# Side-chain replacements in a nanobody designed against thioredoxin

Target, a bacterial thioredoxin: MKEQESATADNPLSKALKSKRPVLADFGRGTCIPCKMMQPILEKLQKEYAGKAEVLIIDVGEYAALARKYKIMMIPTQIFFDPSGKEVYRHQGFMPEQDIIAQLKKMGVE

Starting nanobody: QVQLVESGGRLVQTGGSLRLSCAASGDTPRIYLEGWFRQAPGKEREFVAAIFLSGGSTYYADSVAGRFTISRDNAKNTVALQMNSLKPEDTAIYYCAADRRASYIGNDSYWGQGTQVTVSS

Predicted starting complex, target first:
């Protein structure tokens, strides 16, 4: 079976990085307990930050090459990118909503 | 492997209280996270509460915050969910869940068989 992910093009992260907005990418898997805890938080933040930041939920099974490119060693992992597409921070494990909001604020996102 | 066995589900009246328990056995030393999820008929399984074994931090779904308390008895290797001020919308099968620290991004999550909680008017 040919993999559906590409580390260089036509993946959700590469598309989001073109937006020139800050990006939060959560790398996880739907069967992982802390990933399931992240999901309602990320869905809420996607709505709240529409037009201000890109909030992505990336399945590491579906996008294995992308996960390898960013050296995802455990799930969930959150990676924050600035508008230029540069990784500026990452967190491993469950990240509470208030910590995500605080990190986005540090990056100039209200 | 890890086995999780829930107990304590039953019928209670609105406004009542109930305590669920989950016993973990097997290869438990690497469990770092335990929690409760629930599934009402026709709905997806949803998060209820979780506790991280190191540090004891707890997290709750908005719908249960202030009414439910998760706790762990390390000596008995059990996790409990104290449910107060129960409402009919809390009616569901409640599942205990545990996650083990993985050395890779594989599947290290475990689930119990579920225990039925029914809250009547």
């Amino acid at each position: 079976m040919k993999e559906q992910e590409s580390a260089t093009a036509d993946n959700p992260l590469s598309k989001a990085l073109k937006s020139k907005r800050p990006v939060l990418a959560d790398f996880g898997r739907g069967t992982c307990i802390p990933c399931k805890m992240m999901q309602p938080i990320l869905e809420k933040l996607q709505k709240e930050y529409a037009g201000k930041a890109e909030v992505l939920i990336i399945d590491v099974g579906e996008y294995a090459a992308l996960a390898r490119k960013y050296k995802i060693m455990m799930i969930p992992t959150q990676i924050f990118f600035d508008p230029s597409g540069k990784e500026v921070y990452r967190h491993q494990g469950f990240m509470p909503e208030q910590d995500i909001i605080a990190q986005l604020k540090k990056m100039g996102v209200e | 492997q890890v086995q999780l066995v829930e107990s304590g589900g039953r019928l209670v009246q609105t406004g009542g209280s109930l305590r669920l328990s989950c016993a973990a056995s097997g290869d438990t030393p690497r469990i770092y996270l335990e929690g409760w999820f629930r599934q009402a008929p026709g709905k997806e399984r949803e998060f209820v509460a979780a506790i991280f074994l190191s540090g004891g931090s707890t997290y709750y779904a908005d719908s249960v915050a202030g009414r439910f308390t998760i706790s762990r008895d390390n000596a008995k290797n059990t996790v409990a969910l104290q449910m107060n001020s129960l409402k009919p919308e809390d009616t569901a099968i409640y599942y205990c869940a545990a996650d083990r620290r993985a050395s890779y991004i594989g599947n290290d999550s475990y689930w119990g068989q579920g225990t039925q909680v029914t809250v009547s008017s």

The site centred on target Ile33, Pro34, Lys36 and Met37, flanked by loop residues Thr31, Phe94 and Pro96. Binder Phe37, Ala97, Asp99, Ser109 and Trp111 surrounded target Ile33, while binder Leu33, Phe47, Ala50 and Phe52 enclosed target Met37. Both chains are numbered sequentially, without an antibody numbering scheme.

All structures and effects on binding were computed from a model's assessment of the interface, not measured. Each step replaced binder residues in the running best and was compared with it.

## 1. Asp99 and Ser109

Changing aspartate 99 to leucine and serine 109 to valine sharply decreased predicted affinity. Both CDR3 residues had lain against target Ile33, with Asp99 also meeting target Pro34 and Ser109 hydrogen-bonding to the target Thr31 backbone. Neither new side chain could hydrogen-bond, which may explain why no reliable pose emerged.

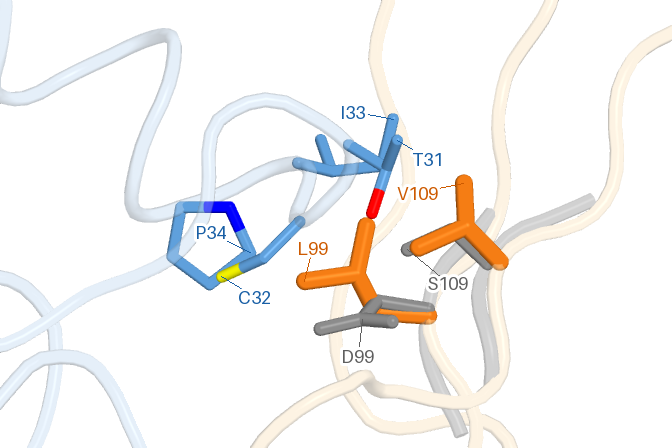
Leu99 and Val109 (orange) overlaid on the earlier pose, with the old side chains gray and target Thr31 to Pro34 blue. In every panel, a dashed line is a polar contact in that particular model; the discussion ignores those that don't recur across predictions.

## 2. Thr28, Ser103 and Ser109

Predicted affinity decreased with threonine 28 to isoleucine, serine 103 to isoleucine and serine 109 to aspartate. Asp109 stayed against target Ile33 but lost the Thr31 hydrogen bond, plausibly for lack of a hydroxyl donor. Ile28 made no lasting contact, and Ile103 only grazed target Met73 and Met74. A new hydrogen bond from binder Tyr32 to the target Phe94 backbone did not compensate.

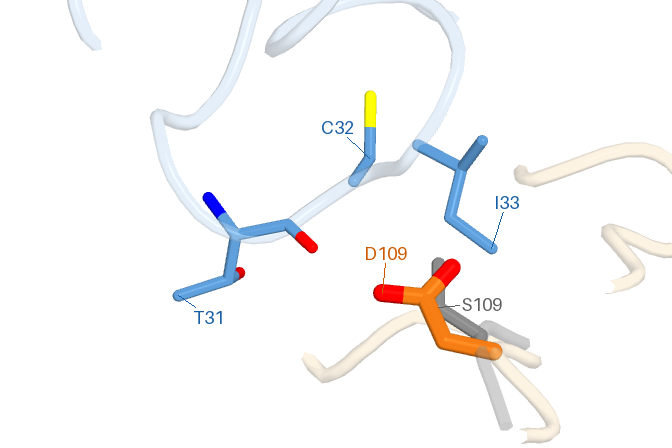
Serine 109 to aspartate beside target Thr31, Cys32 and Ile33.

## 3. Ile105 and Ser109

Isoleucine 105 to methionine with serine 109 to lysine lowered predicted affinity. Lys109 rested on target Thr31 and Ile33 without the hydrogen bond, again suggesting that serine's short reach suited this backbone. Met105 gave up isoleucine's faint contact with target Ile72, Met73 and Met74.

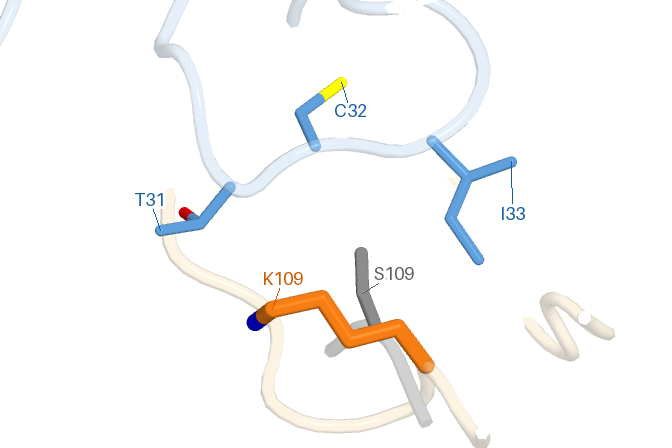
Serine 109 to lysine near target Thr31 and Ile33.

## 4. Tyr32 and Ala97

A large decrease in predicted affinity followed tyrosine 32 to asparagine and alanine 97 to tryptophan. Tyr32, in CDR1, had brushed target Pro34, and Ala97 had sat against target Ile33. The variant could not be placed confidently, perhaps because an indole did not fit where a methyl group had.

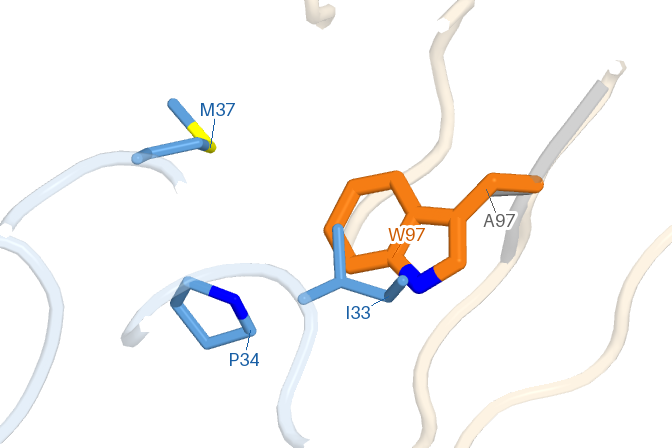
Alanine 97 to tryptophan, overlaid on the earlier pose by target Ile33, Pro34 and Met37.

## 5. Ala97 and Ser103

Alanine 97 to leucine and serine 103 to lysine decreased predicted affinity. Leu97 kept contact with target Ile33, but framework Phe37 lost it, as though the larger side chain had crowded its neighbour out. Lys103 merely skimmed target Met73.

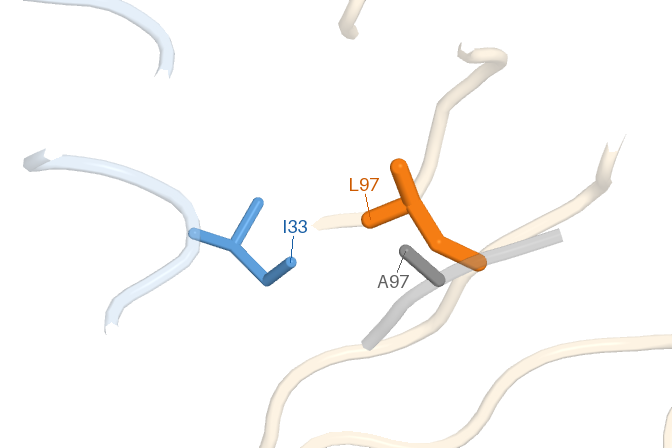
Alanine 97 to leucine against target Ile33.

## 6. Leu33 and Phe52

With leucine 33 to phenylalanine and phenylalanine 52 to tryptophan, predicted affinity fell steeply. Binder Phe33 added target Ile33 to its Pro34 and Met37 contacts, while Trp52 in CDR2 kept target Phe94 but lost Met37. The pose shifted, possibly to accommodate the bulk. Binder Asp99 gained a hydrogen bond to the target Ile33 backbone, but framework Phe37 and Trp111 both left target Lys36.

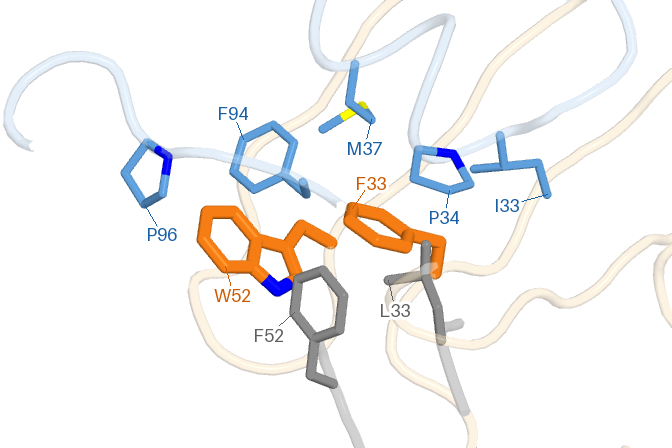
Leucine 33 to phenylalanine and phenylalanine 52 to tryptophan around target Pro34, Met37 and Phe94.

## 7. Asp99 and Asn107

Aspartate 99 to isoleucine plus asparagine 107 to glutamine greatly decreased predicted affinity. In a displaced pose, Ile99 met target Pro34 and Met37 instead of Ile33 and Pro34, and binder Leu33 traded target Pro34 for Phe94. Gln107 made only glancing contacts. As in step 1, position 99 seemed to need polarity despite its hydrophobic neighbours.

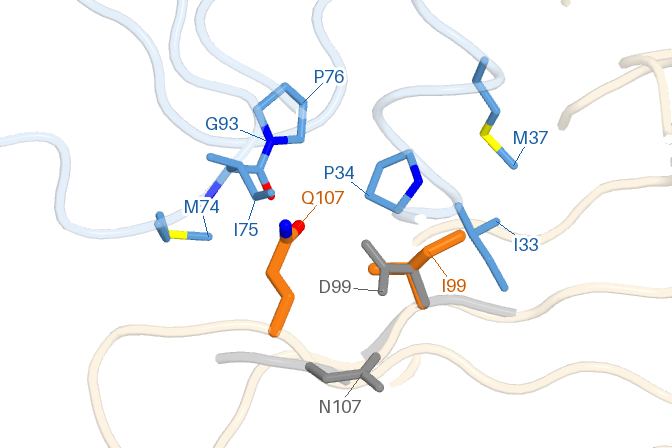
Aspartate 99 to isoleucine and asparagine 107 to glutamine near target Pro34, Met37 and Gly93, with the old binder overlaid on the new pose.

## 8. Leu33, Tyr59 and Ser103

Predicted affinity dropped markedly with leucine 33 to tryptophan, tyrosine 59 to isoleucine and serine 103 to tryptophan. No dependable pose remained. Removing the CDR2 ring that had covered target Phe94 and Pro96 could have contributed, as could crowding target Pro34 and Met37 with Trp33.

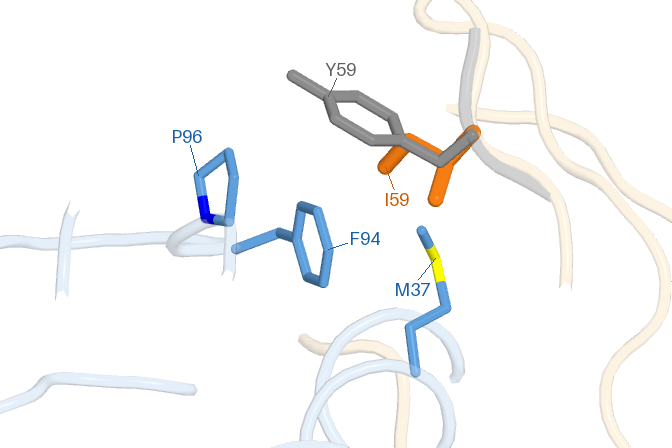
Tyrosine 59 to isoleucine, overlaid on the earlier pose by target Met37, Phe94 and Pro96.

## 9. Leu33, Tyr104 and Ile105

Leucine 33 to isoleucine, tyrosine 104 to lysine and isoleucine 105 to phenylalanine produced a large decrease in predicted affinity. Leu33 had lain on target Pro34 and Met37, and the two CDR3 residues had lightly touched the loop around target Met73. Without a credible new pose, the contacts could not identify the cause.

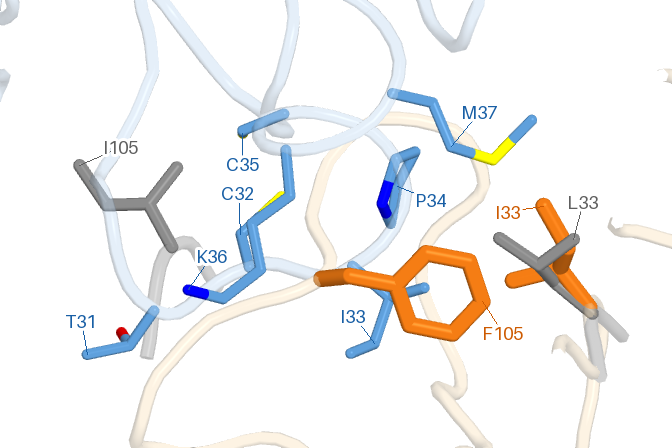
Isoleucine 105 to phenylalanine and leucine 33 to isoleucine, overlaid on the earlier pose near target Thr31 to Met37.

## 10. Phe52 and Ala97

Phenylalanine 52 to tyrosine with alanine 97 to leucine cut predicted affinity substantially. Tyr52 hydrogen-bonded to the target Phe94 backbone but no longer packed against Met37 or Phe94, and Leu97 stayed on target Ile33. Binder Leu33 also lost target Met37, and Trp111 lost target Lys36. One hydrogen bond apparently could not repay that much packing.

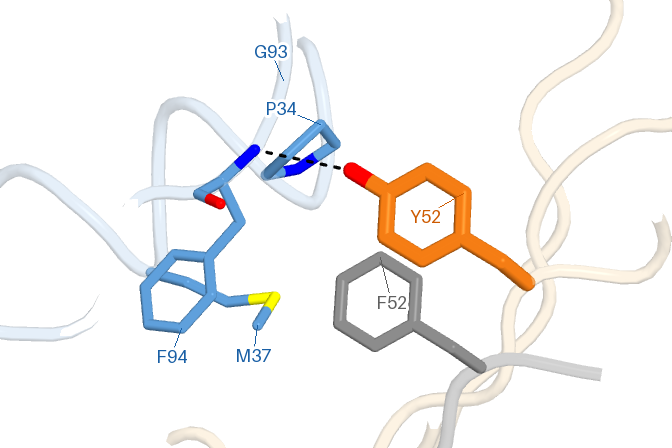
Phenylalanine 52 to tyrosine near target Met37 and Phe94.

## 11. Tyr59 and Asn107

Predicted affinity decreased strongly after tyrosine 59 to arginine and asparagine 107 to leucine, and the pose became uncertain. Asn107 had made no stable contact, so the likelier cause was exchanging a ring for a flexible, charged chain over nonpolar target Phe94 and Pro96.

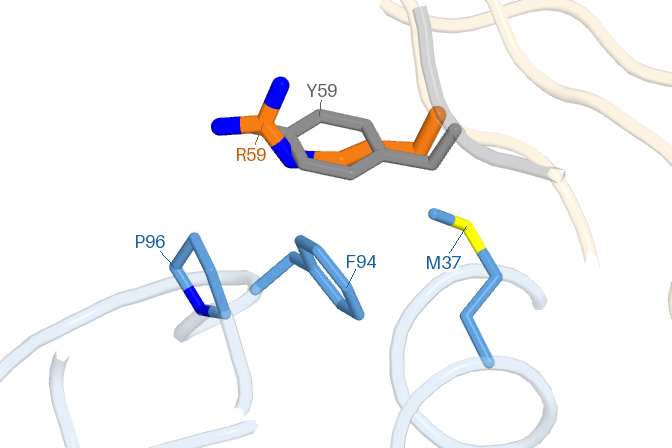
Tyrosine 59 to arginine beside target Met37, Phe94 and Pro96.

## 12. Leu33 and Asp99

Leucine 33 to isoleucine and aspartate 99 to glutamate increased predicted affinity, and this variant became the running best. Glu99 left target Pro34 but stayed on target Ile33 and hydrogen-bonded to its backbone, plausibly because the extra methylene brought the carboxylate within reach. Binder Ile33 touched the target only lightly. Binder Tyr32 settled onto target Pro34 and Tyr104 onto target Met74, while Trp111 lost target Ile33. The two replacements' contributions could not be separated.

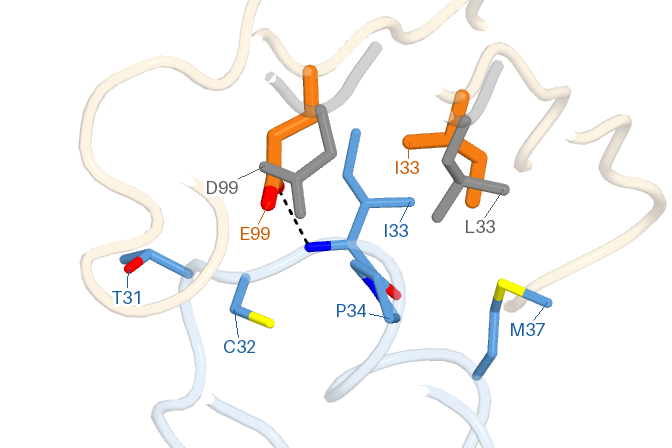
Aspartate 99 to glutamate and leucine 33 to isoleucine near target Ile33, Pro34 and Met37.

## 13. Tyr59 and Tyr104

Tyrosine 59 to lysine and tyrosine 104 to tryptophan reduced predicted affinity. Lys59 retained target Met37 and Phe94 but not Pro96, and Trp104 moved from target Met73, Met74 and Ile75 to Ile72 and Met73. These losses may have outweighed packing gained elsewhere and the separation of two like charges, binder Asp62 and target Glu97.

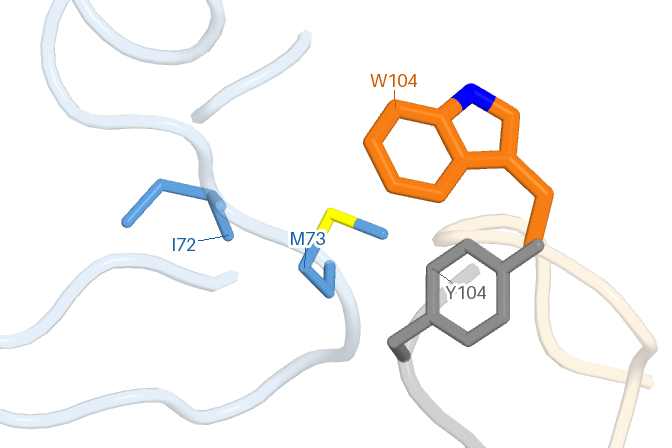
Tyrosine 104 to tryptophan by target Ile72 and Met73, with the old binder overlaid on the new pose.

## 14. Phe52 and Glu99

Predicted affinity fell far with phenylalanine 52 to glycine and glutamate 99 to valine. The pair removed both the ring against target Phe94 and the carboxylate bonded to the target Ile33 backbone. Either loss might explain the absence of a trustworthy pose.

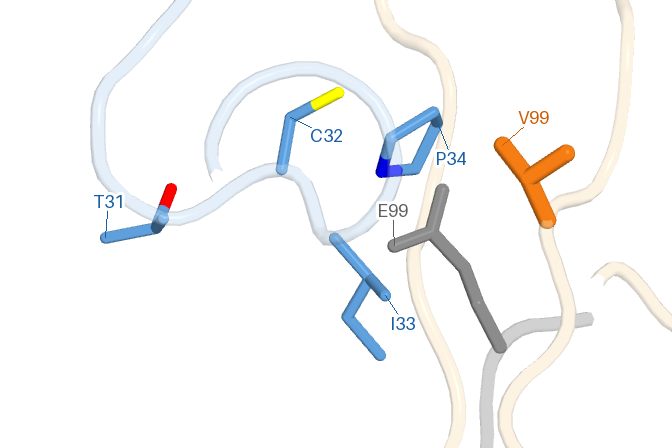
Glutamate 99 to valine beside target Thr31 to Pro34.

## 15. Ser103 and Ser109

Serine 103 to tyrosine and serine 109 to aspartate caused a steep decrease in predicted affinity. Asp109 lost both the target Thr31 hydrogen bond and the packing on target Ile33, consistent with a need for serine there. Tyr103 scarcely reached target Met73, while binder Tyr104 came away from Met73 and Met74.

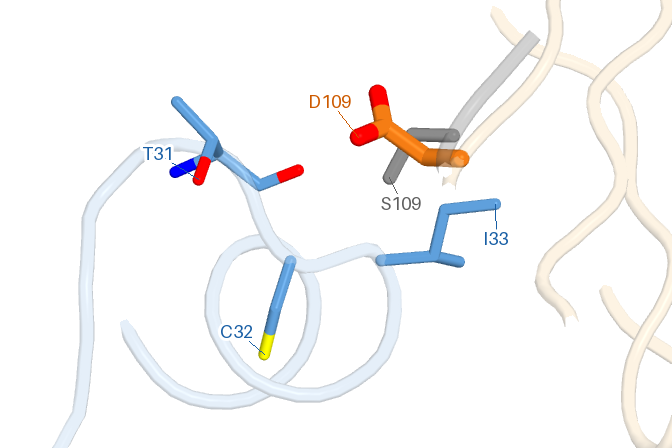
Serine 109 to aspartate near target Thr31 and Ile33.

## 16. Ile33, Tyr59 and Ser103

Isoleucine 33 to valine, tyrosine 59 to tryptophan and serine 103 to isoleucine decreased predicted affinity considerably. Val33 lay on target Pro34, Trp59 kept all of tyrosine's partners, and Ile103 made no persistent contact. These contacts explained little, although binder Tyr104 again lost target Met73 and Met74, even as Ile105 gained target Ile72 and Ile75.

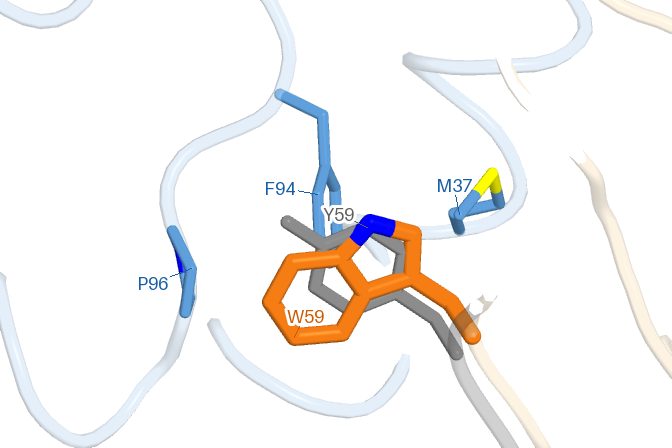
Tyrosine 59 to tryptophan over target Met37, Phe94 and Pro96.

## 17. Tyr104, Ile105 and Asp108

Predicted affinity increased with tyrosine 104 to serine, isoleucine 105 to leucine and aspartate 108 to proline, and all three were kept. Ser104 gave up tyrosine's packing on target Met73, Met74 and Ile75, but Leu105 took over Met74, where isoleucine had only brushed target Arg29 and Ile75. Pro108, like aspartate, made no regular contact and may have stiffened CDR3. The contacts alone did not account for the gain.

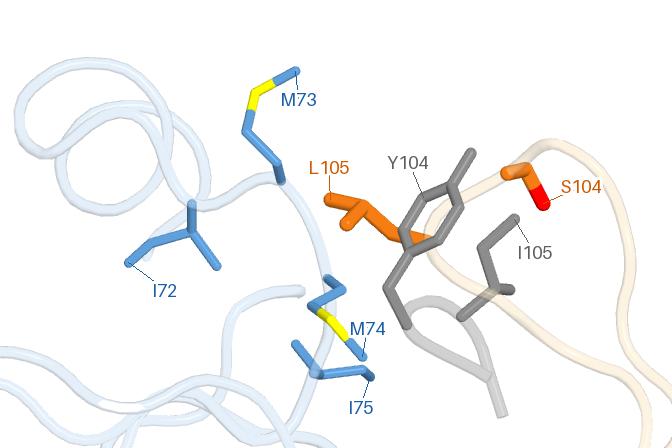
Tyrosine 104 to serine and isoleucine 105 to leucine by target Ile72 to Ile75, with the old binder overlaid on the new pose.

## Final design and target preferences

The best design came from step 17: QVQLVESGGRLVQTGGSLRLSCAASGDTPRIYIEGWFRQAPGKEREFVAAIFLSGGSTYYADSVAGRFTISRDNAKNTVALQMNSLKPEDTAIYYCAAERRASSLGNPSYWGQGTQVTVSS

It carried Ile33, Glu99, Ser104, Leu105 and Pro108. Its interface was modelled confidently, and its predicted affinity was far above the starting nanobody's.

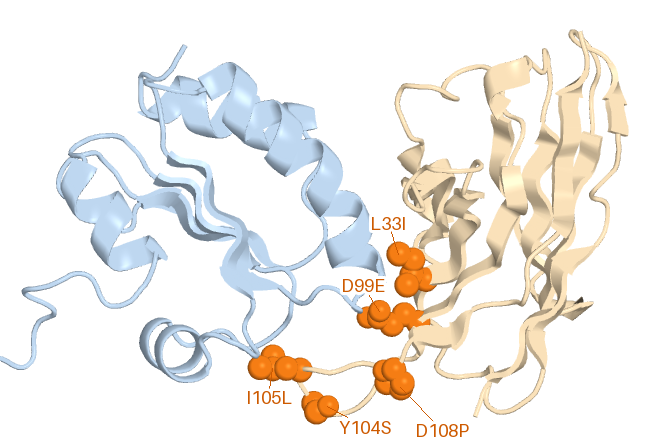
The final complex, with the target pale blue, the binder pale orange and side chains differing from the start as orange spheres.

The predictions favored a close hydrophobic fit anchored by two hydrogen bonds to the target backbone, from binder Ser109 to Thr31 and from Glu99 to Ile33. Binder Phe52 and Tyr59 supplied rings for target Phe94, and Tyr59 also covered Pro96. Binder Phe47, Ala50 and Tyr59 enclosed target Met37, Tyr32 met target Pro34, and aliphatic Leu105 met target Met74. In the framework, Phe37 lay on target Ile33 and joined Trp111 against target Lys36, while Asp62 formed a salt bridge with target Lys44 despite the nearby target Glu97.

The predictions disfavored variants with a hydrophobic residue at binder position 99, an aromatic at 33, anything larger at 97 or 103, or any tested replacement of Phe52, Tyr59 or Ser109. Because replacements always came in groups, these preferences remained inferences from recurring patterns.